Antibody variants against the molybdopterin synthase sulfur carrier subunit

The target was the molybdopterin synthase sulfur carrier subunit from Gammaproteobacteria.

Target sequence: MIKVIFFAALREQLGSAGTEISADLATTVAEVKVALGEKNNDWQDYLTNNSLLCAVNHQMVNNDFLVKAGDEVAFFPPVTGG

Starting antibody Fv, numbered sequentially along each chain: VH: QVQLVQSGAEVKKPGASVKVSCKASGYNFLFHAIHWVRQAPGQGLEWIGYIRILSGNTYYNQKFKNRVTMTRDTSTSTAYMELSRLRSEDTAVYYCARRDFLPGSDLVTPAIWGQGTTLTVSS VL: DIQMTQSPSSLSASVGDRVTITCKASQSIYKLGENALNWYQQKPGKAPKLLIYAASNLQSGVPSRFSGSGSGTDFTLTISPVQAEDFATYYCQQNYDRPWTFGAGTKLELK

Co-folded model of the target and the binder:
Amino acid sequence: MIKVIFFAALREQLGSAGTEISADLATTVAEVKVALGEKNNDWQDYLTNNSLLCAVNHQMVNNDFLVKAGDEVAFFPPVTGG
Amino acid sequence: QVQLVQSGAEVKKPGASVKVSCKASGYNFLFHAIHWVRQAPGQGLEWIGYIRILSGNTYYNQKFKNRVTMTRDTSTSTAYMELSRLRSEDTAVYYCARRDFLPGSDLVTPAIWGQGTTLTVSS
Amino acid sequence: DIQMTQSPSSLSASVGDRVTITCKASQSIYKLGENALNWYQQKPGKAPKLLIYAASNLQSGVPSRFSGSGSGTDFTLTISPVQAEDFATYYCQQNYDRPWTFGAGTKLELK
């Protein structure tokens, strides 16, 4: 399983603090987003937002970053300045 | 509602290629992988592989690895499967299927199927 | 690859009968707290129709006379009572590991 965590306003927008998905369903952060929207159709519009920020195991990453079983993937709304 | 509509029957000679289409409607095409399955006359079902629509990433059953290519066009919500170097044993009905998370399961299941495309390979 | 062995290959039944079809996986197909086993019905000239997923969960719109049971390697589809529209071929399928594989099918015929 890949552990997924939602932070800040994203938690309220999705109505969830996180979930888990099978590592068989995703090999990149982009594919994690797809699997999350496949699992909950109400999340699809929020997850297609290209401004979402992502961390894997506490390191900020882009959508092409590889994921594997046991990883923790966190999503954040975009930062508002500096 | 959710539909997968496939292209029409094909007749091909050995050595040729075929490209089957699967047009999706009634849902967000990007969020569900499309699986391809075939069934030879009088035989059971055989899994060919899948394509993840957003990324275009594919996974092929090793049996077909060097002969199958799966693609998609997100602007037309259409998935494609191309099979090359056709042989008579490729004669089959080819199905596309959308996978889903169903209630109470963390696994994905092919739940919605196209009507099938008949391919005949003969001299 | 995981082999799925169905038995019997065919059987005859009358309307009202109880029918049992078995499916055996060549290894355990239990993962993530569930059995990765689906059952499909297929009528001639039609696409497969999902009946049961995760070994025992009834798909939406499928009558409750269909039920699934089993775990690990040994699985059963039960139809009780059999109705006229149930004469068809039934396939089990594992979605535990790629390549996903199907049983060879069981044809249920009117006696």

All structures and binding effects described here were predicted by computation, and none was measured.

The first variant, heavy-chain p.Val108Asn in CDR-H3, ranked lower than the starting design, which remained the incumbent. Valine had rested against target Leu25, whereas the asparagine variant could not be placed with confidence. Replacing a small hydrocarbon side chain with a polar amide probably deprived that leucine of a suitable partner.

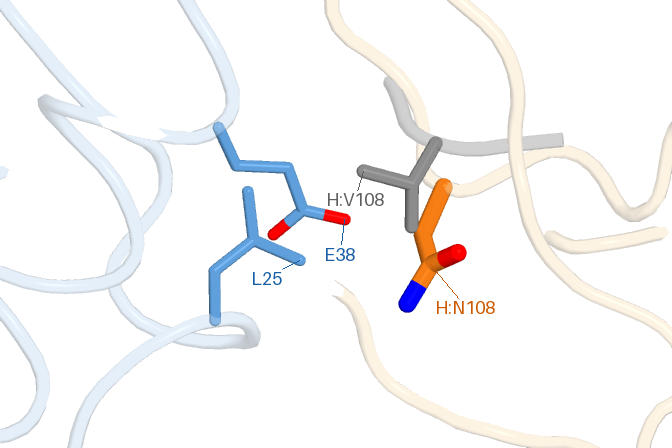
Heavy-chain p.Val108Asn is overlaid on the incumbent's pose near target Leu25 and Glu38, with the old side chain in gray, the new one in orange and target residues in blue. Throughout, dashed lines are the polar contacts of just the one model drawn; some don't hold up in repeat predictions, and the text doesn't count them.

Heavy-chain p.Arg99His, also in CDR-H3, was predicted to weaken binding greatly. Arginine had formed a salt bridge with target Glu38, and no reliable pose emerged with histidine. Histidine is shorter and mostly uncharged at neutral pH, so it likely offered neither the reach nor the charge that the glutamate needed.

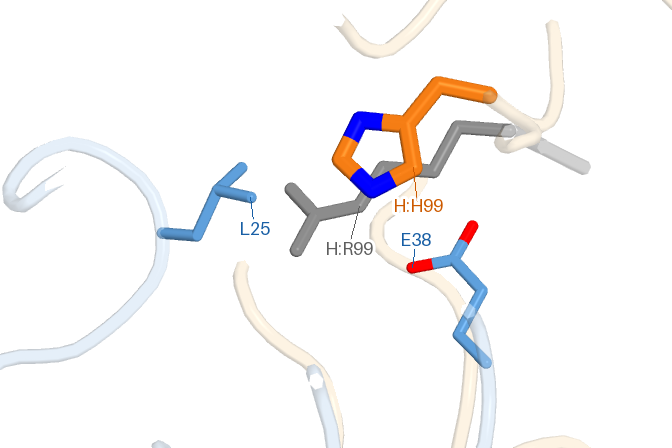
Heavy-chain p.Arg99His is shown with target Leu25 and Glu38.

In CDR-H2, heavy-chain p.Leu54Val ranked far higher and became the incumbent. Leucine had packed only against target Val34, while valine kept that contact and also met Ala30 and Glu31 on the same helix. The shorter side chain, branched close to the backbone, may have fitted more snugly against the helix, an example of how a smaller residue can make broader contact.

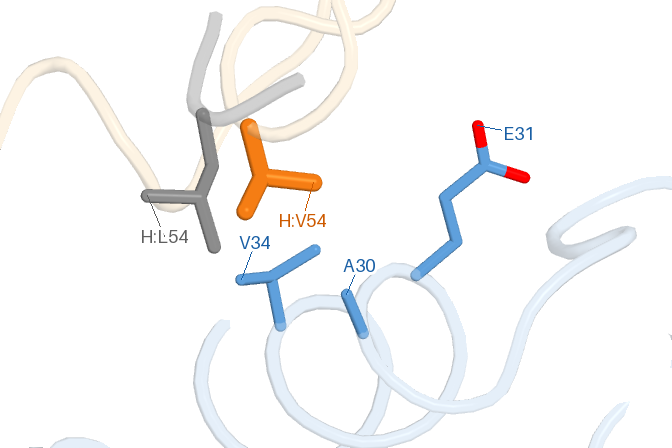
Heavy-chain p.Leu54Val is shown with target Ala30, Glu31 and Val34.

Heavy-chain p.Phe101Val, in CDR-H3, underperformed the new incumbent in silico by a wide margin. The phenyl ring had spanned target Leu25, Glu38 and Lys39. Valine still lay against the two charged residues, whose side chains have hydrocarbon stems, but no longer reached Leu25. Hydrophobic character alone was apparently insufficient without the ring's size.

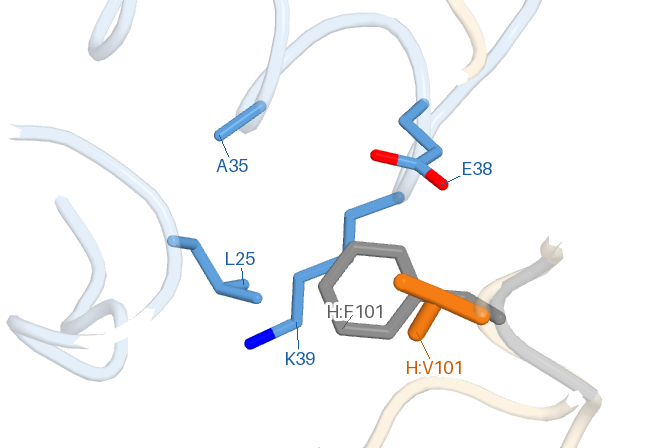
Heavy-chain p.Phe101Val appears among target Leu25, Ala35, Glu38 and Lys39.

The CDR-H1 mutation heavy-chain p.Phe31Pro was strongly disfavored by the calculation. Phenylalanine had covered a patch made of target Val34, Gly37, Gln44 and Thr48, and the proline variant gave no dependable pose. Glycine leaves room on a helix surface for a flat ring to lie close. Proline probably could not fill that space, and it may also have constrained the loop.

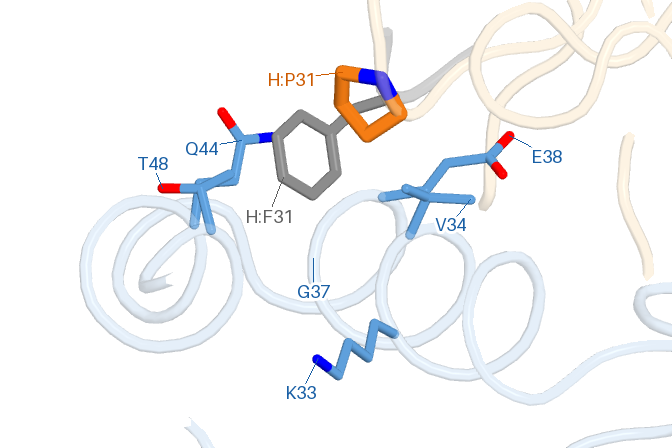
Heavy-chain p.Phe31Pro is superimposed on the incumbent's pose beside target Val34, Gly37, Gln44 and Thr48.

With heavy-chain p.Phe101Gln, predicted binding was sharply reduced. Of the ring's partners, target Leu25, Glu38 and Lys39, glutamine retained only Lys39. The pose also moved, and heavy-chain His32 lost its packing against target Glu38. Both valine and glutamine had given up Leu25, suggesting that the ring mattered as a bridge between that residue and the neighboring helix.

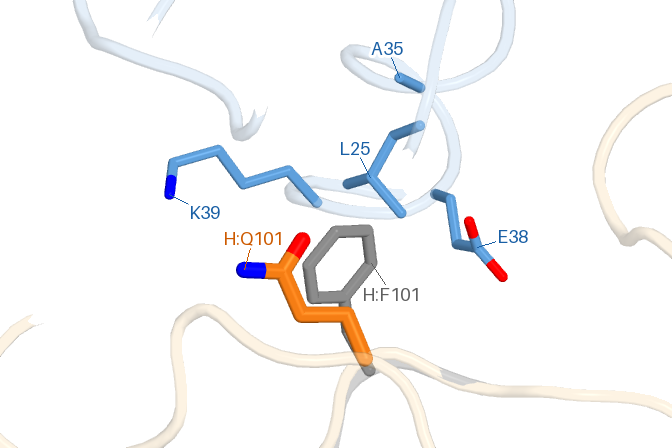
Heavy-chain p.Phe101Gln is shown with target Leu25, Ala35, Glu38 and Lys39.

Heavy-chain p.Phe31Ser ranked far below the incumbent. In place of the ring's contacts with target Val34, Gly37, Gln44 and Thr48, the prediction offered only an uncertain arrangement. Serine lacks proline's backbone restrictions, so the loss of a large nonpolar surface was the simplest explanation covering both mutations.

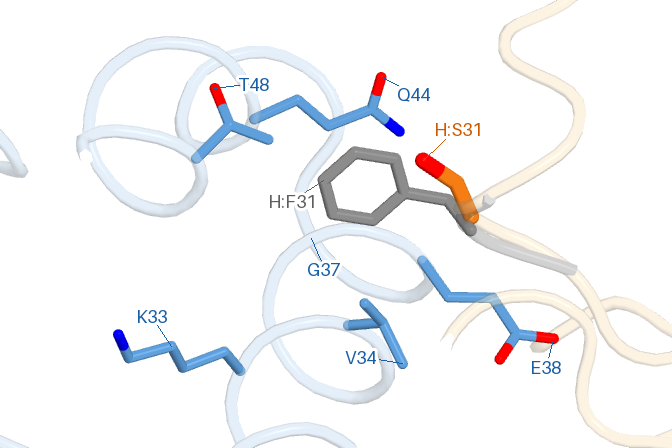
Heavy-chain p.Phe31Ser is overlaid on the incumbent's pose near target Val34, Gly37, Gln44 and Thr48.

Heavy-chain p.Arg99Thr was predicted to weaken binding. The salt bridge to target Glu38 disappeared, and the short, neutral threonine only grazed that residue. As with histidine, the result pointed to a need for a positive charge on a long side chain, which a polar group alone did not meet.

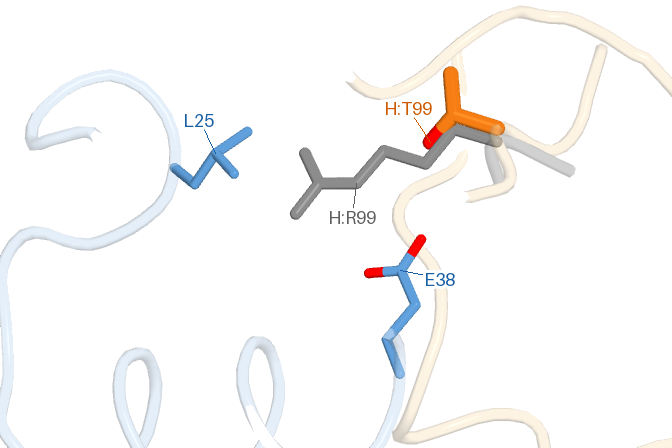
Heavy-chain p.Arg99Thr appears beside target Leu25 and Glu38.

Heavy-chain p.Leu30Ile, in CDR-H1, outperformed the incumbent in silico and was carried forward alongside heavy-chain Val54. Leucine had brushed target Val34, and isoleucine brushed both Val34 and Thr48. Moving the branch point may have improved the fit at the edge of this patch, although such faint contacts did not fully explain the gain.

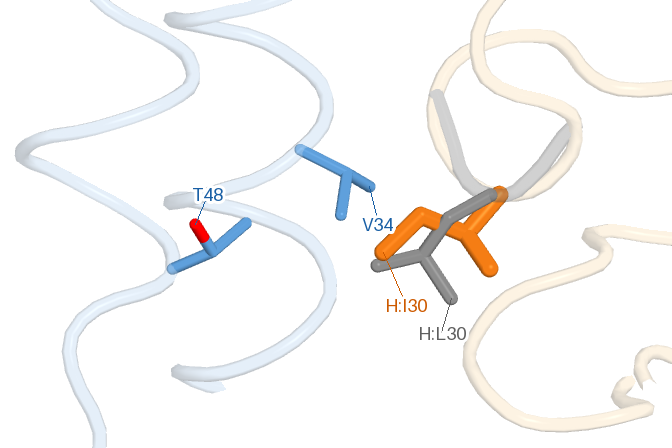
Heavy-chain p.Leu30Ile is shown with target Val34 and Thr48.

At the adjacent position, heavy-chain p.Phe31Tyr was disfavored by the calculation. Tyrosine preserved the packing against target Val34, Gly37 and Gln44 but lost Thr48, and heavy-chain Val54 lost its contact with target Ala30. The penalty was milder than for proline or serine, consistent with the value of an aromatic ring. The added hydroxyl may nevertheless have been awkward to accommodate, disturbing the packing nearby.

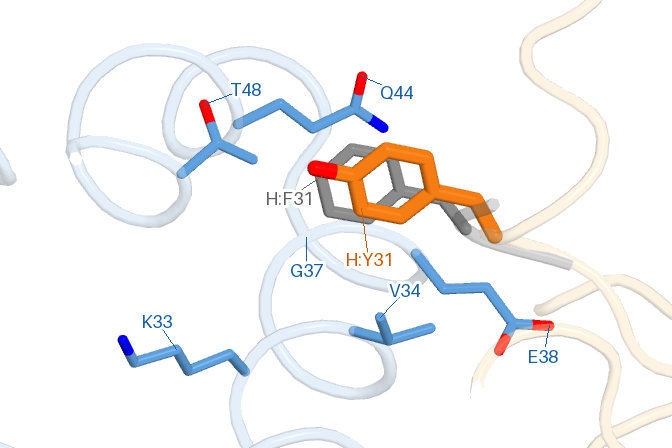
Heavy-chain p.Phe31Tyr appears among target Val34, Gly37, Gln44 and Thr48.

Heavy-chain p.Arg52Ile, in CDR-H2, ranked lower. Arginine had donated a hydrogen bond to the backbone of target Asp24, lain against Leu25 and Glu31, and formed a salt bridge with Glu31. Isoleucine kept only the packing against Glu31, and heavy-chain Arg99 also lost its packing against target Glu38. A hydrocarbon side chain can replace neither polar interaction, which probably accounted for much of the decline.

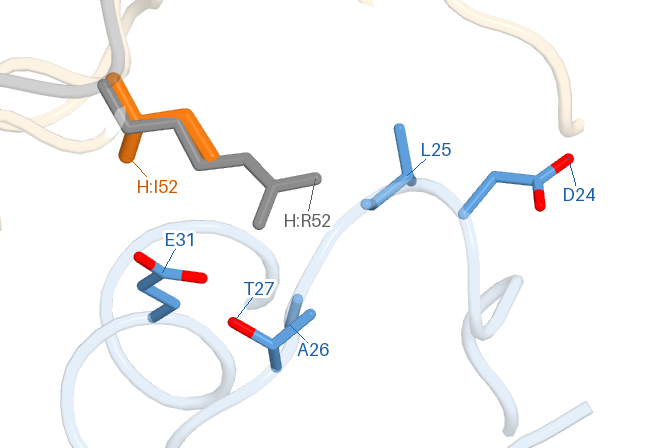
Heavy-chain p.Arg52Ile is shown with target Asp24, Leu25 and Glu31.

Predicted binding was greatly reduced by heavy-chain p.Arg99Trp. Where arginine had packed against target Glu38 and paired with its charge, tryptophan yielded no trustworthy pose. Bulk thus seemed no substitute for charge, and the rigid indole may also have been hard to fit where a flexible side chain had been.

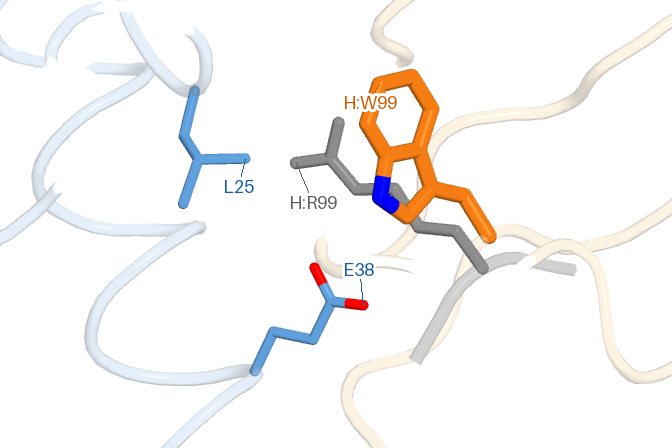
Heavy-chain p.Arg99Trp is shown near target Leu25 and Glu38.

In CDR-L1, light-chain p.Leu32Asp was predicted to strengthen binding, and it joined the two retained heavy-chain mutations in the incumbent. Leucine had packed against target Met1, which aspartate scarcely reached, and heavy-chain Arg99 lost its packing against target Glu38 while keeping the salt bridge. These contacts did not explain the improvement. A negative charge might have suited the surroundings of the target's amino terminus, but no such pairing was seen in the model.

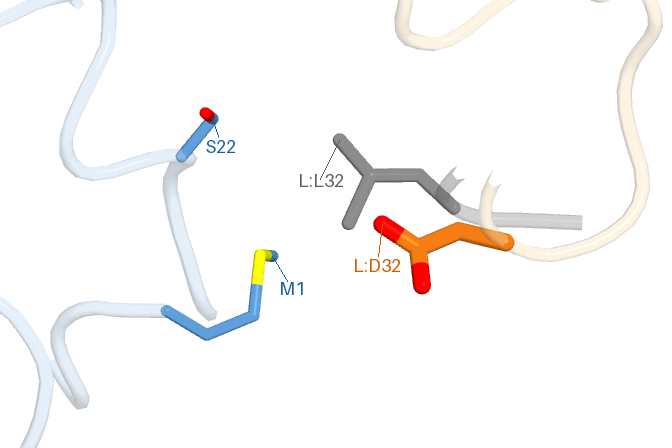
Light-chain p.Leu32Asp is shown with target Met1 and Ser22.

Heavy-chain p.Arg52Ser underperformed this incumbent in silico. Serine packed against target Glu31 and formed a hydrogen bond with it. It gave up arginine's salt bridge, however, along with the hydrogen bond to the backbone of target Asp24 and the packing against Leu25 and Ala26. A short polar residue could apparently serve the glutamate but not the more distant partners.

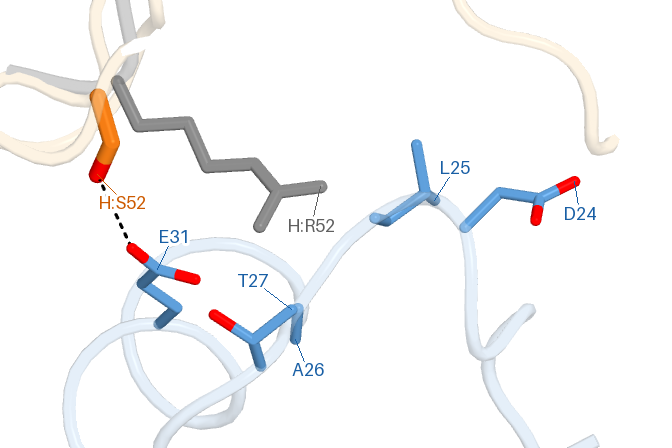
Heavy-chain p.Arg52Ser appears beside target Asp24, Leu25, Ala26 and Glu31.

The calculation strongly disfavored heavy-chain p.Arg99Leu. The salt bridge to target Glu38 gave way to a marginal contact. Heavy-chain Phe101 gained a backbone hydrogen bond to Glu38, but heavy-chain Asp100 now lay close to that same glutamate. Removing the positive charge may therefore have cost twice, by ending an attraction and by leaving two negative charges near each other.

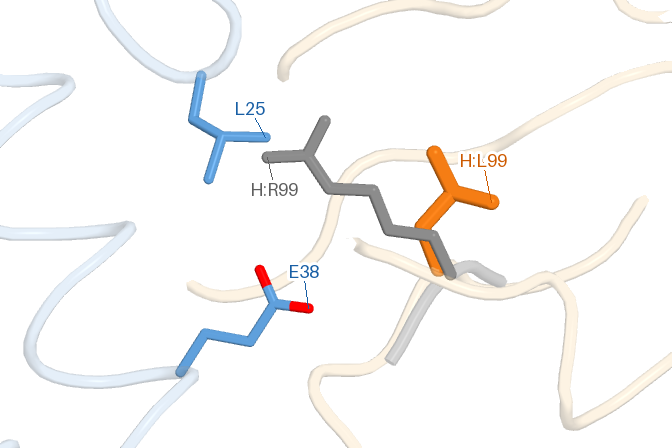
Heavy-chain p.Arg99Leu is shown with target Leu25 and Glu38.

Heavy-chain p.Leu107Met, in CDR-H3, ranked lower. Neither residue made a consistent contact with the target, and heavy-chain Arg99 actually regained its packing against target Glu38, so the contacts left the result unexplained. An indirect effect on the shape of the loop was one possibility.

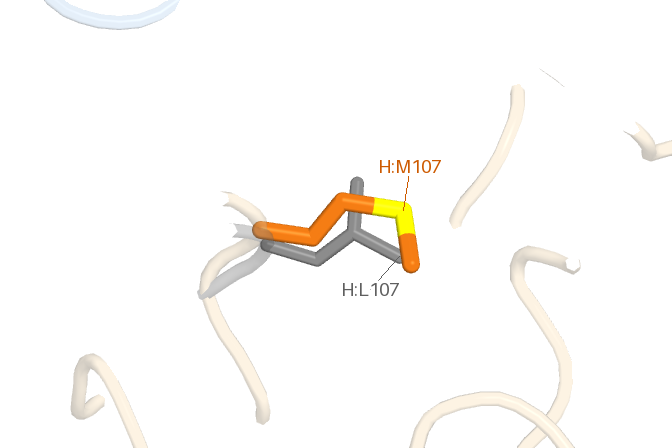
Heavy-chain p.Leu107Met is shown with no target residue near enough to be drawn.

With heavy-chain p.Arg52Asn, predicted binding was reduced. Asparagine still rested against target Glu31 but lacked the salt bridge, the hydrogen bond to the Asp24 backbone and the contacts with Leu25 and Ala26. Isoleucine, serine and asparagine had all touched Glu31 and all ranked below arginine, suggesting that its combination of length and charge was what counted.

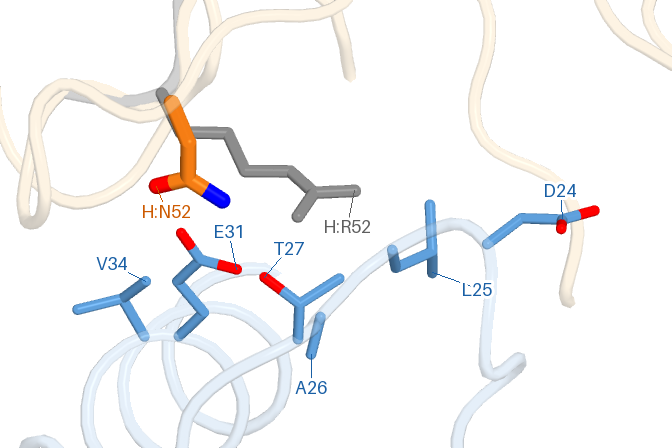
Heavy-chain p.Arg52Asn appears with target Asp24, Leu25, Ala26 and Glu31.

The best design overall carried heavy-chain p.Leu30Ile + p.Leu54Val and light-chain p.Leu32Asp. It ranked far higher than the starting design, and its interface was predicted with confidence.

Final sequence: VH: QVQLVQSGAEVKKPGASVKVSCKASGYNFIFHAIHWVRQAPGQGLEWIGYIRIVSGNTYYNQKFKNRVTMTRDTSTSTAYMELSRLRSEDTAVYYCARRDFLPGSDLVTPAIWGQGTTLTVSS VL: DIQMTQSPSSLSASVGDRVTITCKASQSIYKDGENALNWYQQKPGKAPKLLIYAASNLQSGVPSRFSGSGSGTDFTLTISPVQAEDFATYYCQQNYDRPWTFGAGTKLELK

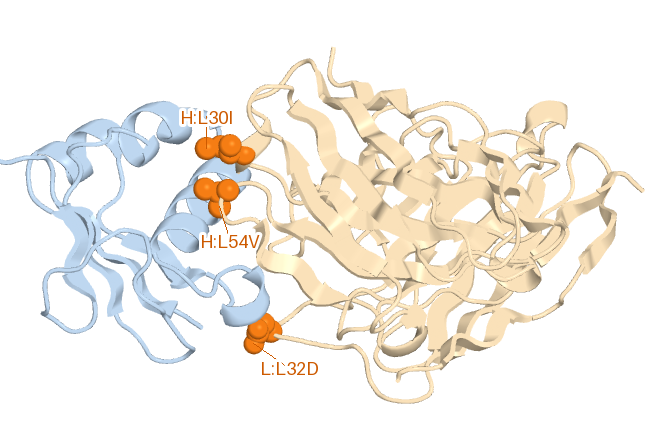
The whole final complex is shown with the target in pale blue, the binder in pale orange and the side chains that differ from the start as orange spheres.

Against this target, the predictions favored long, positively charged side chains facing the glutamates of one helix: heavy-chain Arg52 for target Glu31 and heavy-chain Arg99 for target Glu38. Every replacement tried at either position ranked lower, usually far lower at position 99. They also favored phenylalanine at heavy-chain position 31, over target Val34, Gly37, Gln44 and Thr48, and at heavy-chain position 101, across target Leu25, Glu38 and Lys39.

Around these anchors, the calculation preferred hydrophobic residues branched near the backbone. These were heavy-chain Val54 against target Ala30, Glu31 and Val34, heavy-chain Val108 against target Leu25, and heavy-chain Ile30, which packed against target Val34 in the final model. For less clear reasons, it preferred aspartate to leucine at light-chain position 32 and leucine to methionine at heavy-chain position 107. Other modelled contacts were never tested by mutation: heavy-chain Ser55 and Asn57 formed hydrogen bonds with target Glu31, heavy-chain His32 lay against target Glu38, and salt bridges joined heavy-chain Asp106 to target Lys39 and light-chain Lys31 to target Asp24.

The predictions argued against neutralizing either arginine, exchanging either phenyl ring for a smaller residue, adding a hydroxyl to heavy-chain Phe31, or putting a polar amide in place of heavy-chain Val108.